# Fitting a nanobody to the strands and loops of an EFTu-like domain

A surface of β-strands and loops is chemically awkward to bind: nonpolar side chains sit among charged and polar groups, and any polar group stripped of water needs a new partner. This site, on a translation elongation factor EFTu-like domain-containing protein, mixes valines and a phenylalanine with histidines, lysines and glutamates. All structures and binding effects described here are computer predictions, not measurements.

Target sequence: MEEEIGVVMHYFTKIGVAVVKIERGSLKVGDKIHIRGHTTDFTQLVESMQVEHEPIQEATPGQSIGLKVVERVREGDKVYKIIE

Starting nanobody: EVQLQASGGGLVQAGGSLRLSCAASGRTSEIEEMAWFRQAPGKEREFVTAIYWKVDIASYTDSVKGRFTISRDNAKNTVYLEMNSLKPEDTAVYYCATRNEVPLYGRFKPEQADYWGQGTQVTVSS

Folding the sequences together gives this model.
Amino acid sequence: MEEEIGVVMHYFTKIGVAVVKIERGSLKVGDKIHIRGHTTDFTQLVESMQVEHEPIQEATPGQSIGLKVVERVREGDKVYKIIE
Amino acid sequence: EVQLQASGGGLVQAGGSLRLSCAASGRTSEIEEMAWFRQAPGKEREFVTAIYWKVDIASYTDSVKGRFTISRDNAKNTVYLEMNSLKPEDTAVYYCATRNEVPLYGRFKPEQADYWGQGTQVTVSS
Repeated sequence: MEEEIGVVMHYFTKIGVAVVKIERGSLKVGDKIHIRGHTTDFTQLVESMQVEHEPIQEATPGQSIGLKVVERVREGDKVYKIIE
Repeated sequence: EVQLQASGGGLVQAGGSLRLSCAASGRTSEIEEMAWFRQAPGKEREFVTAIYWKVDIASYTDSVKGRFTISRDNAKNTVYLEMNSLKPEDTAVYYCATRNEVPLYGRFKPEQADYWGQGTQVTVSS
């Protein structure tokens, strides 16, 4: 079961970080996510997140966060939280 | 290489407003972040605000939140700083800077700048 929680706004290639705008739900370190777009389809655990270059443990709607990702993503890719 | 031209400074009374501009030219496609720093007499250069070059996300030092707004015009390769409700303590030379790489953690620090613009003087009289 998956809940769409956000969208990729930008990708910092050299550090492997996606900027994700959280639109609904919440996202915590340790959650499992599925990132999908036209050229993107993979799952991963959330190992780290940041706001204003500082680590955070939980992200809520309205935040734009830095999310460490295991594969390249593109602007417009959707981020889903995997729920059991 | 990137060239940065800062402009828009001046003398203004407390409570007034100014708009600073930082125009970038040259190899601007490599820029990841642009920031404004300021240096008051006898003080070290300090962070004021920054915006990512390719996504409209900004950060501000606490003392300017709600008064200053950073924005960008990608068609002109220019970043603006709208300064409202100016205070005498905002008096400084304002510098724009860019960096081509954003670290995992940490706010834009002066030693991380790849390029600096010339400063523009902002003077706020009481």

Numbering runs sequentially along each chain, without an antibody scheme. At the start, the binder's CDR1 and CDR2 lie against target His10 and Phe12, with CDR2 also reaching Glu52, His53 and Ser64. CDR3 spans from target Phe12 and Lys14 to the stretch between Gln50 and Pro55. Each variant is made from, and compared with, the best design so far, called the baseline.

## 1. Gly106 to Ser

Changing Gly106 to Ser in CDR3 is predicted to diminish binding. The glycine hydrogen-bonds to target His53, main chain to main chain, and with serine the nanobody has no reliable placement. Such a close approach may leave no room for a side chain, or may need backbone angles that favor glycine.

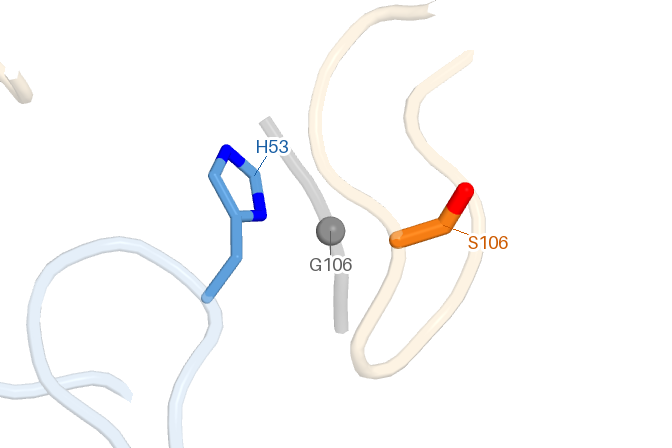
Gly106 to Ser beside target His53, with the old residue in gray, the new side chain in orange and the target in blue. Only one of the repeated predictions is pictured each time, with dashes for its possible hydrogen bonds; the text counts only contacts that most of the models share.

## 2. Glu33 to Tyr

With Glu33 to Tyr in CDR1, predicted affinity decreases. The glutamate only grazes target His53, so lost contact hardly explains the result. The bulky ring might crowd neighboring binder loops, but the modelled complex is too uncertain to tell. Glu33 stays.

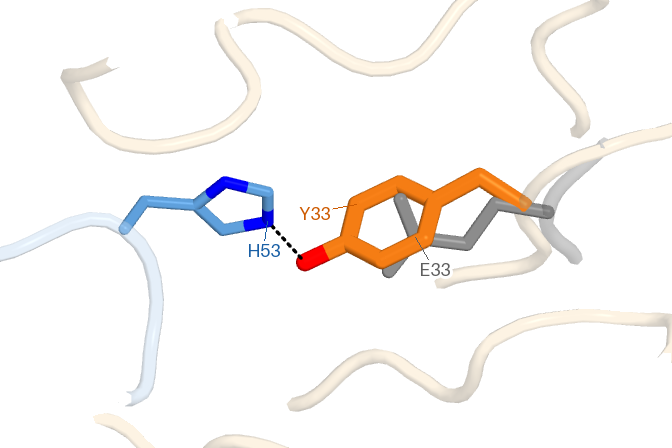
Glu33 to Tyr, shown with target His53.

## 3. Tyr52 to Lys

Tyr52 to Lys, in CDR2, lowers predicted affinity. The tyrosine rests against target Phe12 and His53 and hydrogen-bonds to the histidine, while the lysine variant finds no dependable binding position. A flexible, charged chain is probably a poor substitute for a flat ring against these aromatic residues.

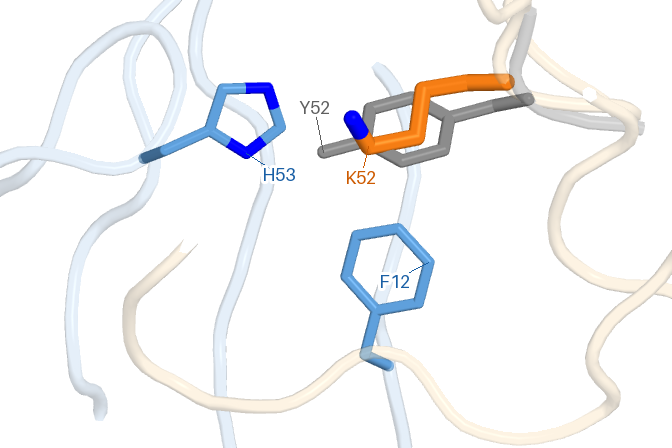
Tyr52 to Lys near target Phe12 and His53.

## 4. Tyr105 to Asn

In CDR3, Tyr105 to Asn is expected to diminish binding. The ring lies along target Gln50, His53, Glu54 and Pro55. Asparagine is likely too small and polar to cover that stretch, although its own contacts cannot be assigned with confidence. The starting design remains the baseline.

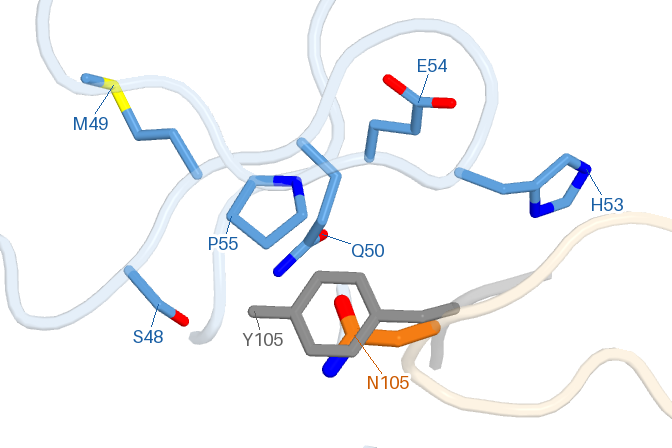
Tyr105 to Asn with target Ser48, Met49, Gln50, His53, Glu54 and Pro55.

## 5. Leu104 to Phe

Changing Leu104 to Phe in CDR3 is predicted to boost binding. Leucine contributes a backbone hydrogen bond to target Gln50. Phenylalanine keeps it, adds one to target His53, and settles against Val17, Ser48, Met49, Gln50, Gly66 and Lys68 on the target's strands. Because Gly66 has no side chain, it plausibly leaves a hollow that a broad ring can fill.

Nearby, binder Pro103 gains a backbone hydrogen bond to target His53, while Gly106 gives up part of its bonding to that residue. Phe104 joins the baseline.

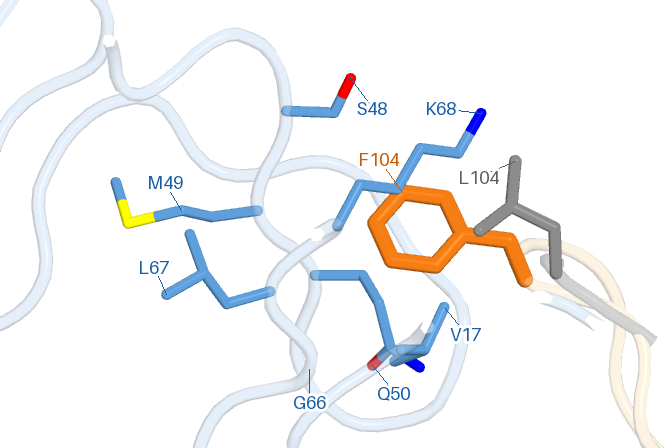
Leu104 to Phe among target Val17, Ser48, Met49, Gln50, Gly66, Leu67 and Lys68.

## 6. Tyr52 to Leu and Phe104 to Leu

When Tyr52 to Leu is combined with Phe104 to Leu, predicted affinity decreases. The pair removes both the ring against target Phe12 and His53 and the ring over the Gly66 patch, and no convincing complex emerges. Undoing Phe104 should be costly already, so the share due to position 52 is unclear. Both aromatics are retained.

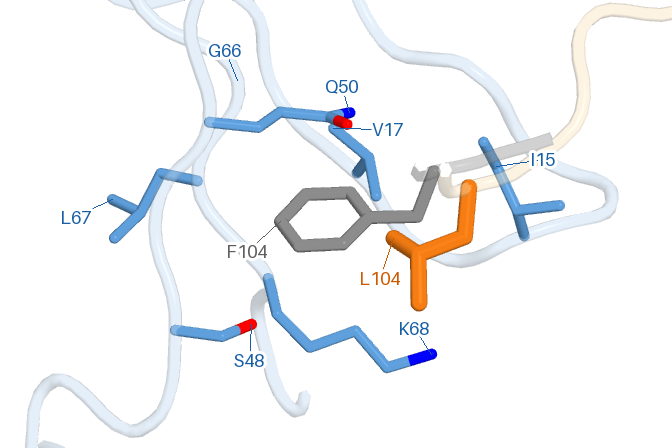
Phe104 to Leu with target Ile15, Val17, Ser48, Gln50, Gly66, Leu67 and Lys68.

## 7. Arg99 to Pro

Arg99 to Pro, at the base of CDR3, is predicted to diminish binding sharply. Arginine makes only glancing contact with target His53, yet the proline variant cannot be placed reliably. Proline restricts the backbone and lacks an amide hydrogen, so it may distort the loop that carries Phe104 and Tyr105.

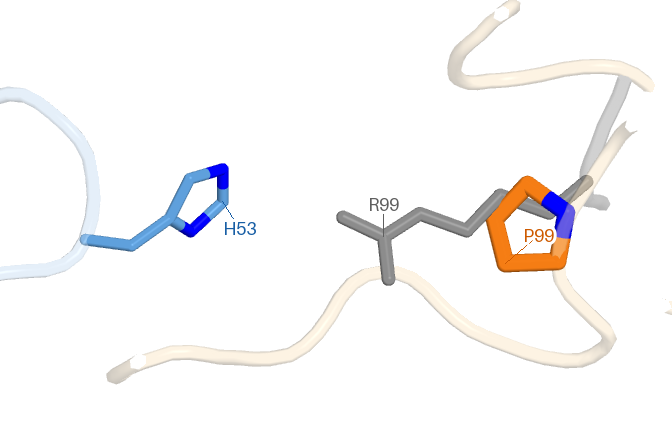
Arg99 to Pro, shown with target His53.

## 8. Asn100 to Thr

Asn100 to Thr leaves predicted affinity essentially unchanged. Either residue at this CDR3 position merely brushes target Lys14, so exchanging these small polar side chains seems to alter little at the interface. The baseline keeps Asn100.

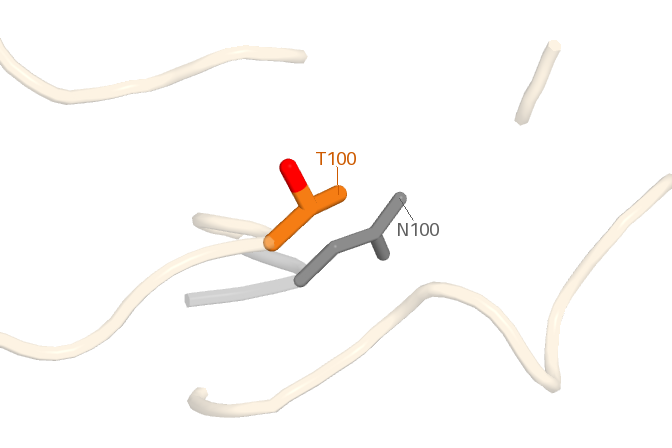
Asn100 to Thr, with no target residue close enough to be drawn.

## 9. Arg99 to Ala

With Arg99 to Ala, predicted affinity decreases. The faint contact with target His53 disappears, and although binder Glu32 gains a hydrogen bond to target His10 and binder Pro103 now leans on His53, these do not compensate. The loss is smaller than with proline, suggesting that the arginine side chain helps organize CDR3 and that proline adds a backbone penalty. Arg99 stays.

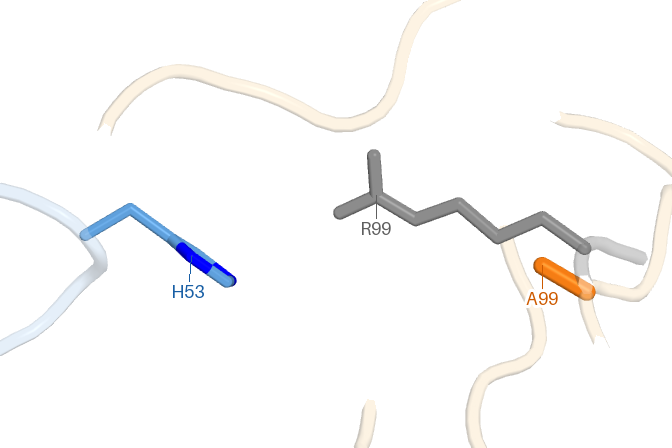
Arg99 to Ala near target His53.

## 10. Glu32 to Asp

Changing Glu32 to Asp in CDR1 increases predicted affinity. Both acids sit against target Phe12, but aspartate holds its charge closer to the backbone. Elsewhere, binder Arg99 gains a hydrogen bond to target His53, and binder Glu101 loses its salt bridge to target Lys14. The shorter chain may let the loops seat better, though these mixed shifts offer no clear explanation. Asp32 is carried forward.

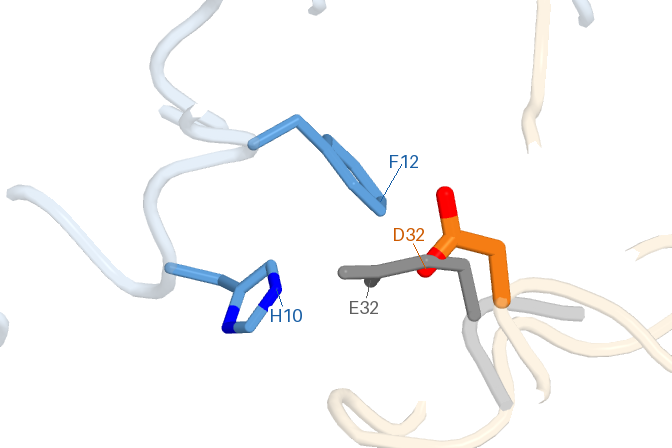
Glu32 to Asp beside target His10 and Phe12.

## 11. Lys54 to Ser

In CDR2, Lys54 to Ser has little effect on predicted binding. Lysine lies against target His10, which serine scarcely reaches, and the backbone of binder Asn100 picks up a hydrogen bond to target Lys14. Either the lysine contact is worth little or the new bond offsets its loss. The change is not adopted.

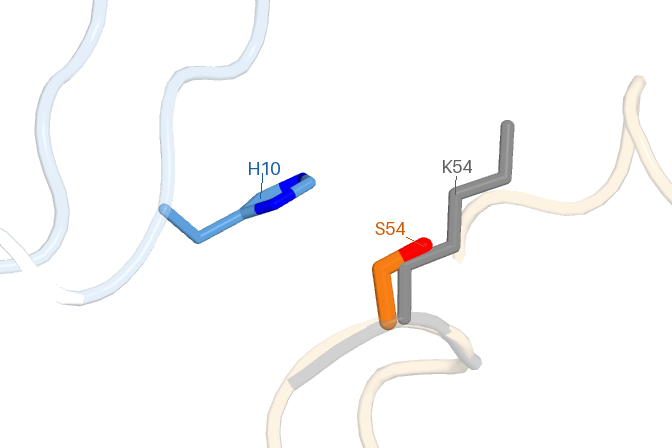
Lys54 to Ser next to target His10.

## 12. Ser59 to Arg

Ser59 to Arg, also in CDR2, is predicted to diminish binding. Serine touches target Glu52, and arginine extends to His53 as well, but forms no salt bridge with the glutamate. Binder Arg99 loses its hydrogen bond to target His53, while the Asn100 backbone gains one to target Lys14. The long side chain may disturb the arrangement around the histidine. Ser59 is kept.

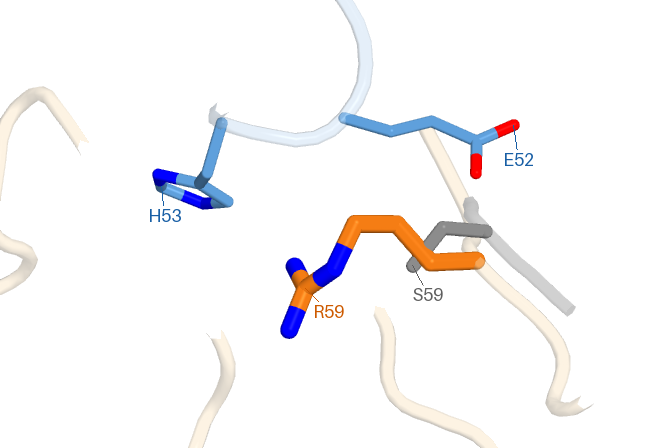
Ser59 to Arg with target Glu52 and His53.

## 13. Lys54 to His and Ile57 to Val

Together, Lys54 to His and Ile57 to Val are predicted to boost binding strongly. Histidine rests on target His10 as lysine does. Isoleucine contacts target Val19 and Ser64, whereas valine retains just Ser64, and binder Tyr52 gains a hydrogen bond to target Gln50. CDR2 may be settling into a better fit, but this variant alone cannot divide the credit. Both changes enter the baseline.

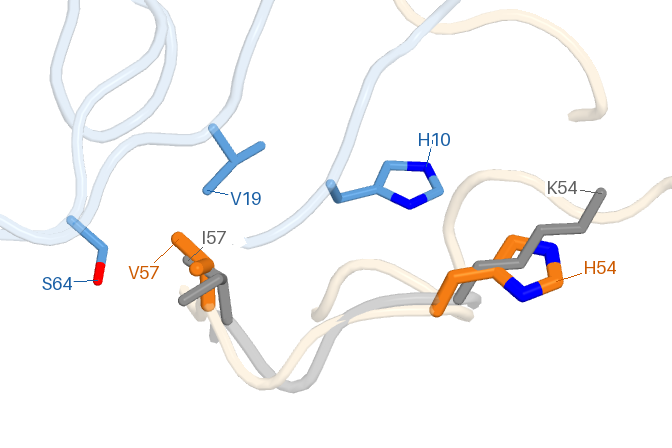
Ile57 to Val and Lys54 to His with target His10, Val19 and Ser64.

## 14. His54 to Lys

Returning His54 to Lys leaves predicted affinity about level, with either side chain lying against target His10. Since the previous gain survives without histidine, Val57 is its likely source. Removing a single methylene may relieve crowding against the target's strands. His54 remains in the baseline.

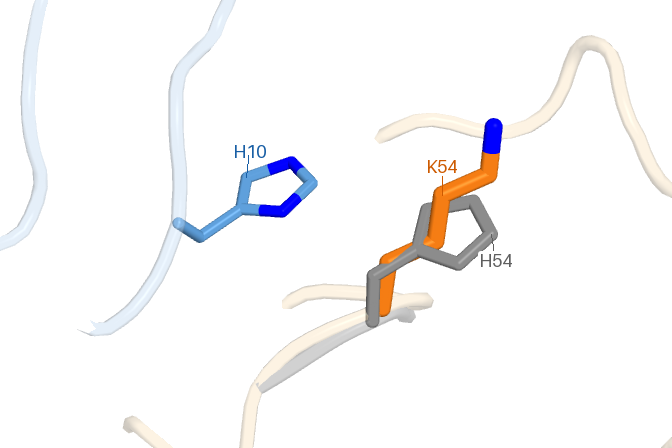
His54 to Lys beside target His10.

## 15. Glu30 to Ser

Glu30 to Ser, in CDR1, makes no appreciable difference to predicted binding. Neither residue has a lasting contact with the target, which fits the indifference to losing this charge. The baseline keeps Glu30.

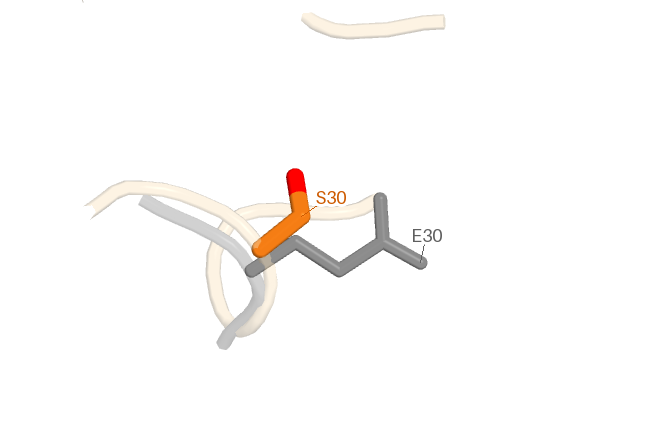
Glu30 to Ser, with no target residue near enough to show.

## 16. Glu30 to Ser and Pro103 to Glu

With Glu30 to Ser and Pro103 to Glu together, predicted affinity holds steady. Position 30 still makes no persistent contact, and glutamate at 103 preserves proline's backbone hydrogen bond to target His53. A bond made by the main chain can presumably survive very different side chains. Neither change is carried forward.

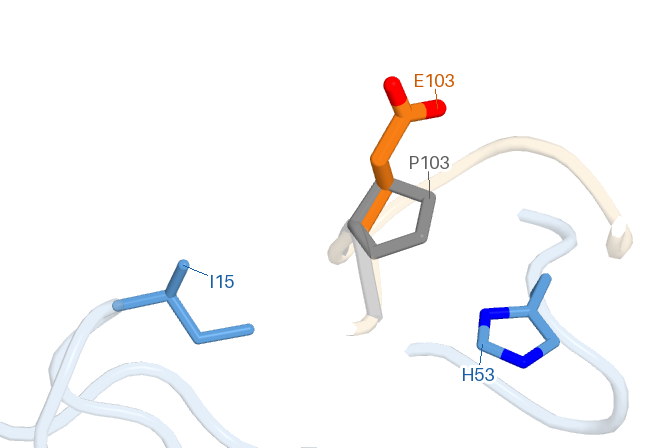
Pro103 to Glu with target Ile15 and His53.

## 17. Phe104 to Val

Changing Phe104 to Val causes a large decrease in predicted affinity. The ring covers target Val17, Ser48 through Gln50 and Gly66 through Lys68, while valine touches only target Ile15. The backbone bonds from position 104 to target Gln50 and His53 vanish, as does that from binder Pro103 to His53. The ring thus appears both to fill the patch and to hold the CDR3 backbone in register. Phe104 stays.

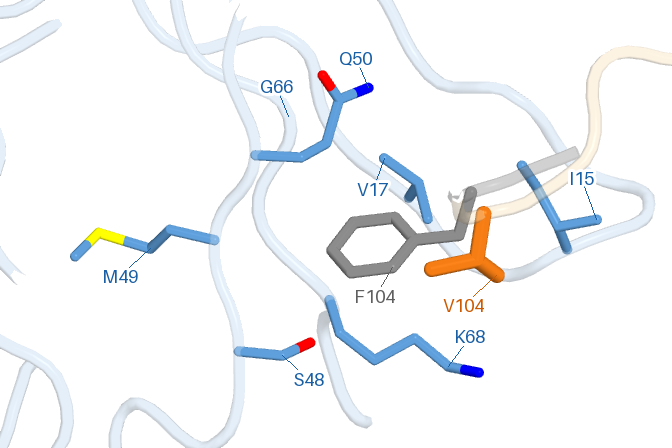
Phe104 to Val among target Ile15, Val17, Ser48, Met49, Gln50, Gly66 and Lys68.

## 18. Asp32 to Pro

Asp32 to Pro is expected to diminish binding. Proline gives up the contact with target Phe12, and the effects spread: binder Glu33 loses its hydrogen bond to target His53, binder Tyr52 switches its bond from target Gln50 to His53, and binder Glu101 leaves target Lys14. A constrained CDR1 backbone may be shifting the adjacent loops. Asp32 is retained.

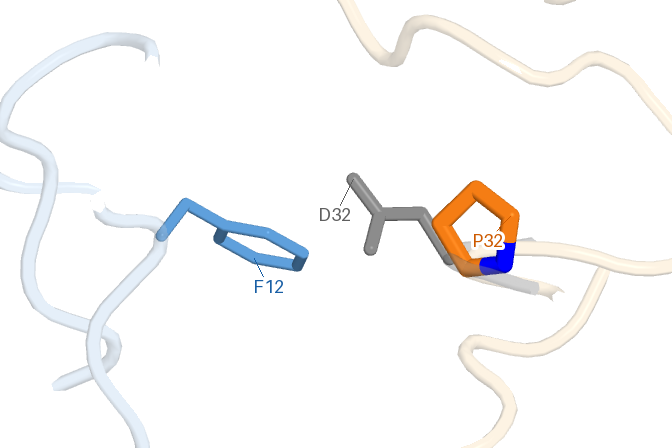
Asp32 to Pro near target Phe12.

## 19. Glu101 to Lys

Glu101 to Lys, in CDR3, leaves predicted affinity much the same. Both side chains lie against target Lys14 despite their opposite charges. The starting salt bridge is already absent from the baseline, and flexible lysines can probably touch while pointing their charges apart into water. Glu101 stays.

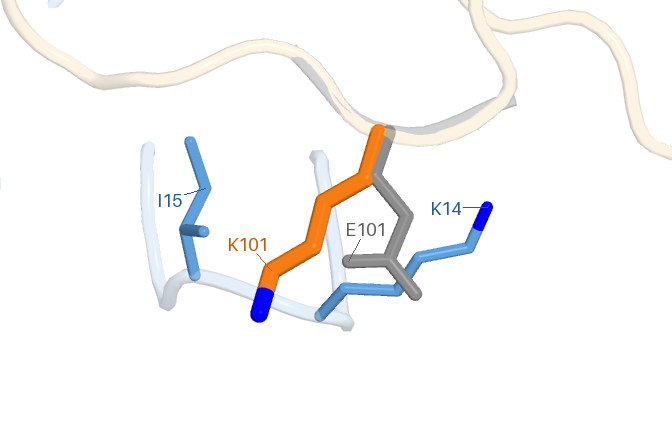
Glu101 to Lys with target Lys14 and Ile15.

## The final design and what the target wants

The best design is variant 13, which carries Glu32 to Asp, Lys54 to His, Ile57 to Val and Leu104 to Phe. Its predicted binding is far better than that of the starting nanobody, and its interface is modelled with confidence.

Final sequence: EVQLQASGGGLVQAGGSLRLSCAASGRTSEIDEMAWFRQAPGKEREFVTAIYWHVDVASYTDSVKGRFTISRDNAKNTVYLEMNSLKPEDTAVYYCATRNEVPFYGRFKPEQADYWGQGTQVTVSS

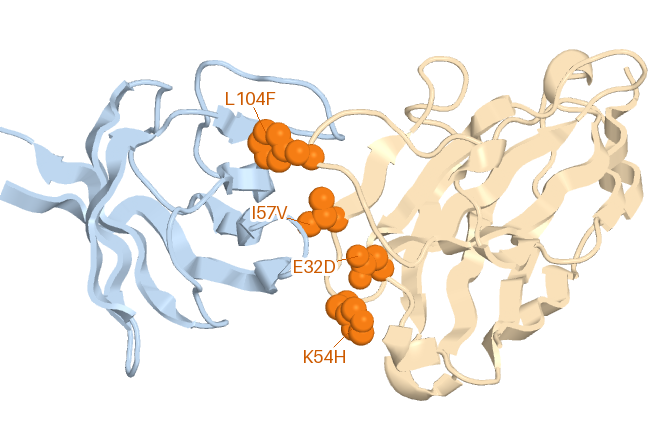
The whole final complex, with the target in pale blue, the binder in pale orange and the side chains that differ from the start as orange spheres.

The predictions favor an interface carried by aromatic side chains and backbone hydrogen bonds. Binder Phe104 covers the strand patch around target Gly66, where leucine does worse and valine far worse. Tyr105 lies along the neighboring target loop, and Tyr52 meets target Phe12 and His53. The binder's main chain at 103, 104 and 106 bonds to target His53, with glycine preferred over serine at 106.

Around this core, the predictions prefer compact side chains: aspartate at 32, valine at 57 and serine at 59. They also favor keeping Glu33 and Arg99, despite their initially light contacts. Positions 30, 54, 100, 101 and 103 tolerate the substitutions tried, and charge pairing with target Lys14 appears dispensable. The changes to avoid are loss of the aromatic rings, added bulk at 33, 59 or 106 near target His53, and proline at 32 or 99.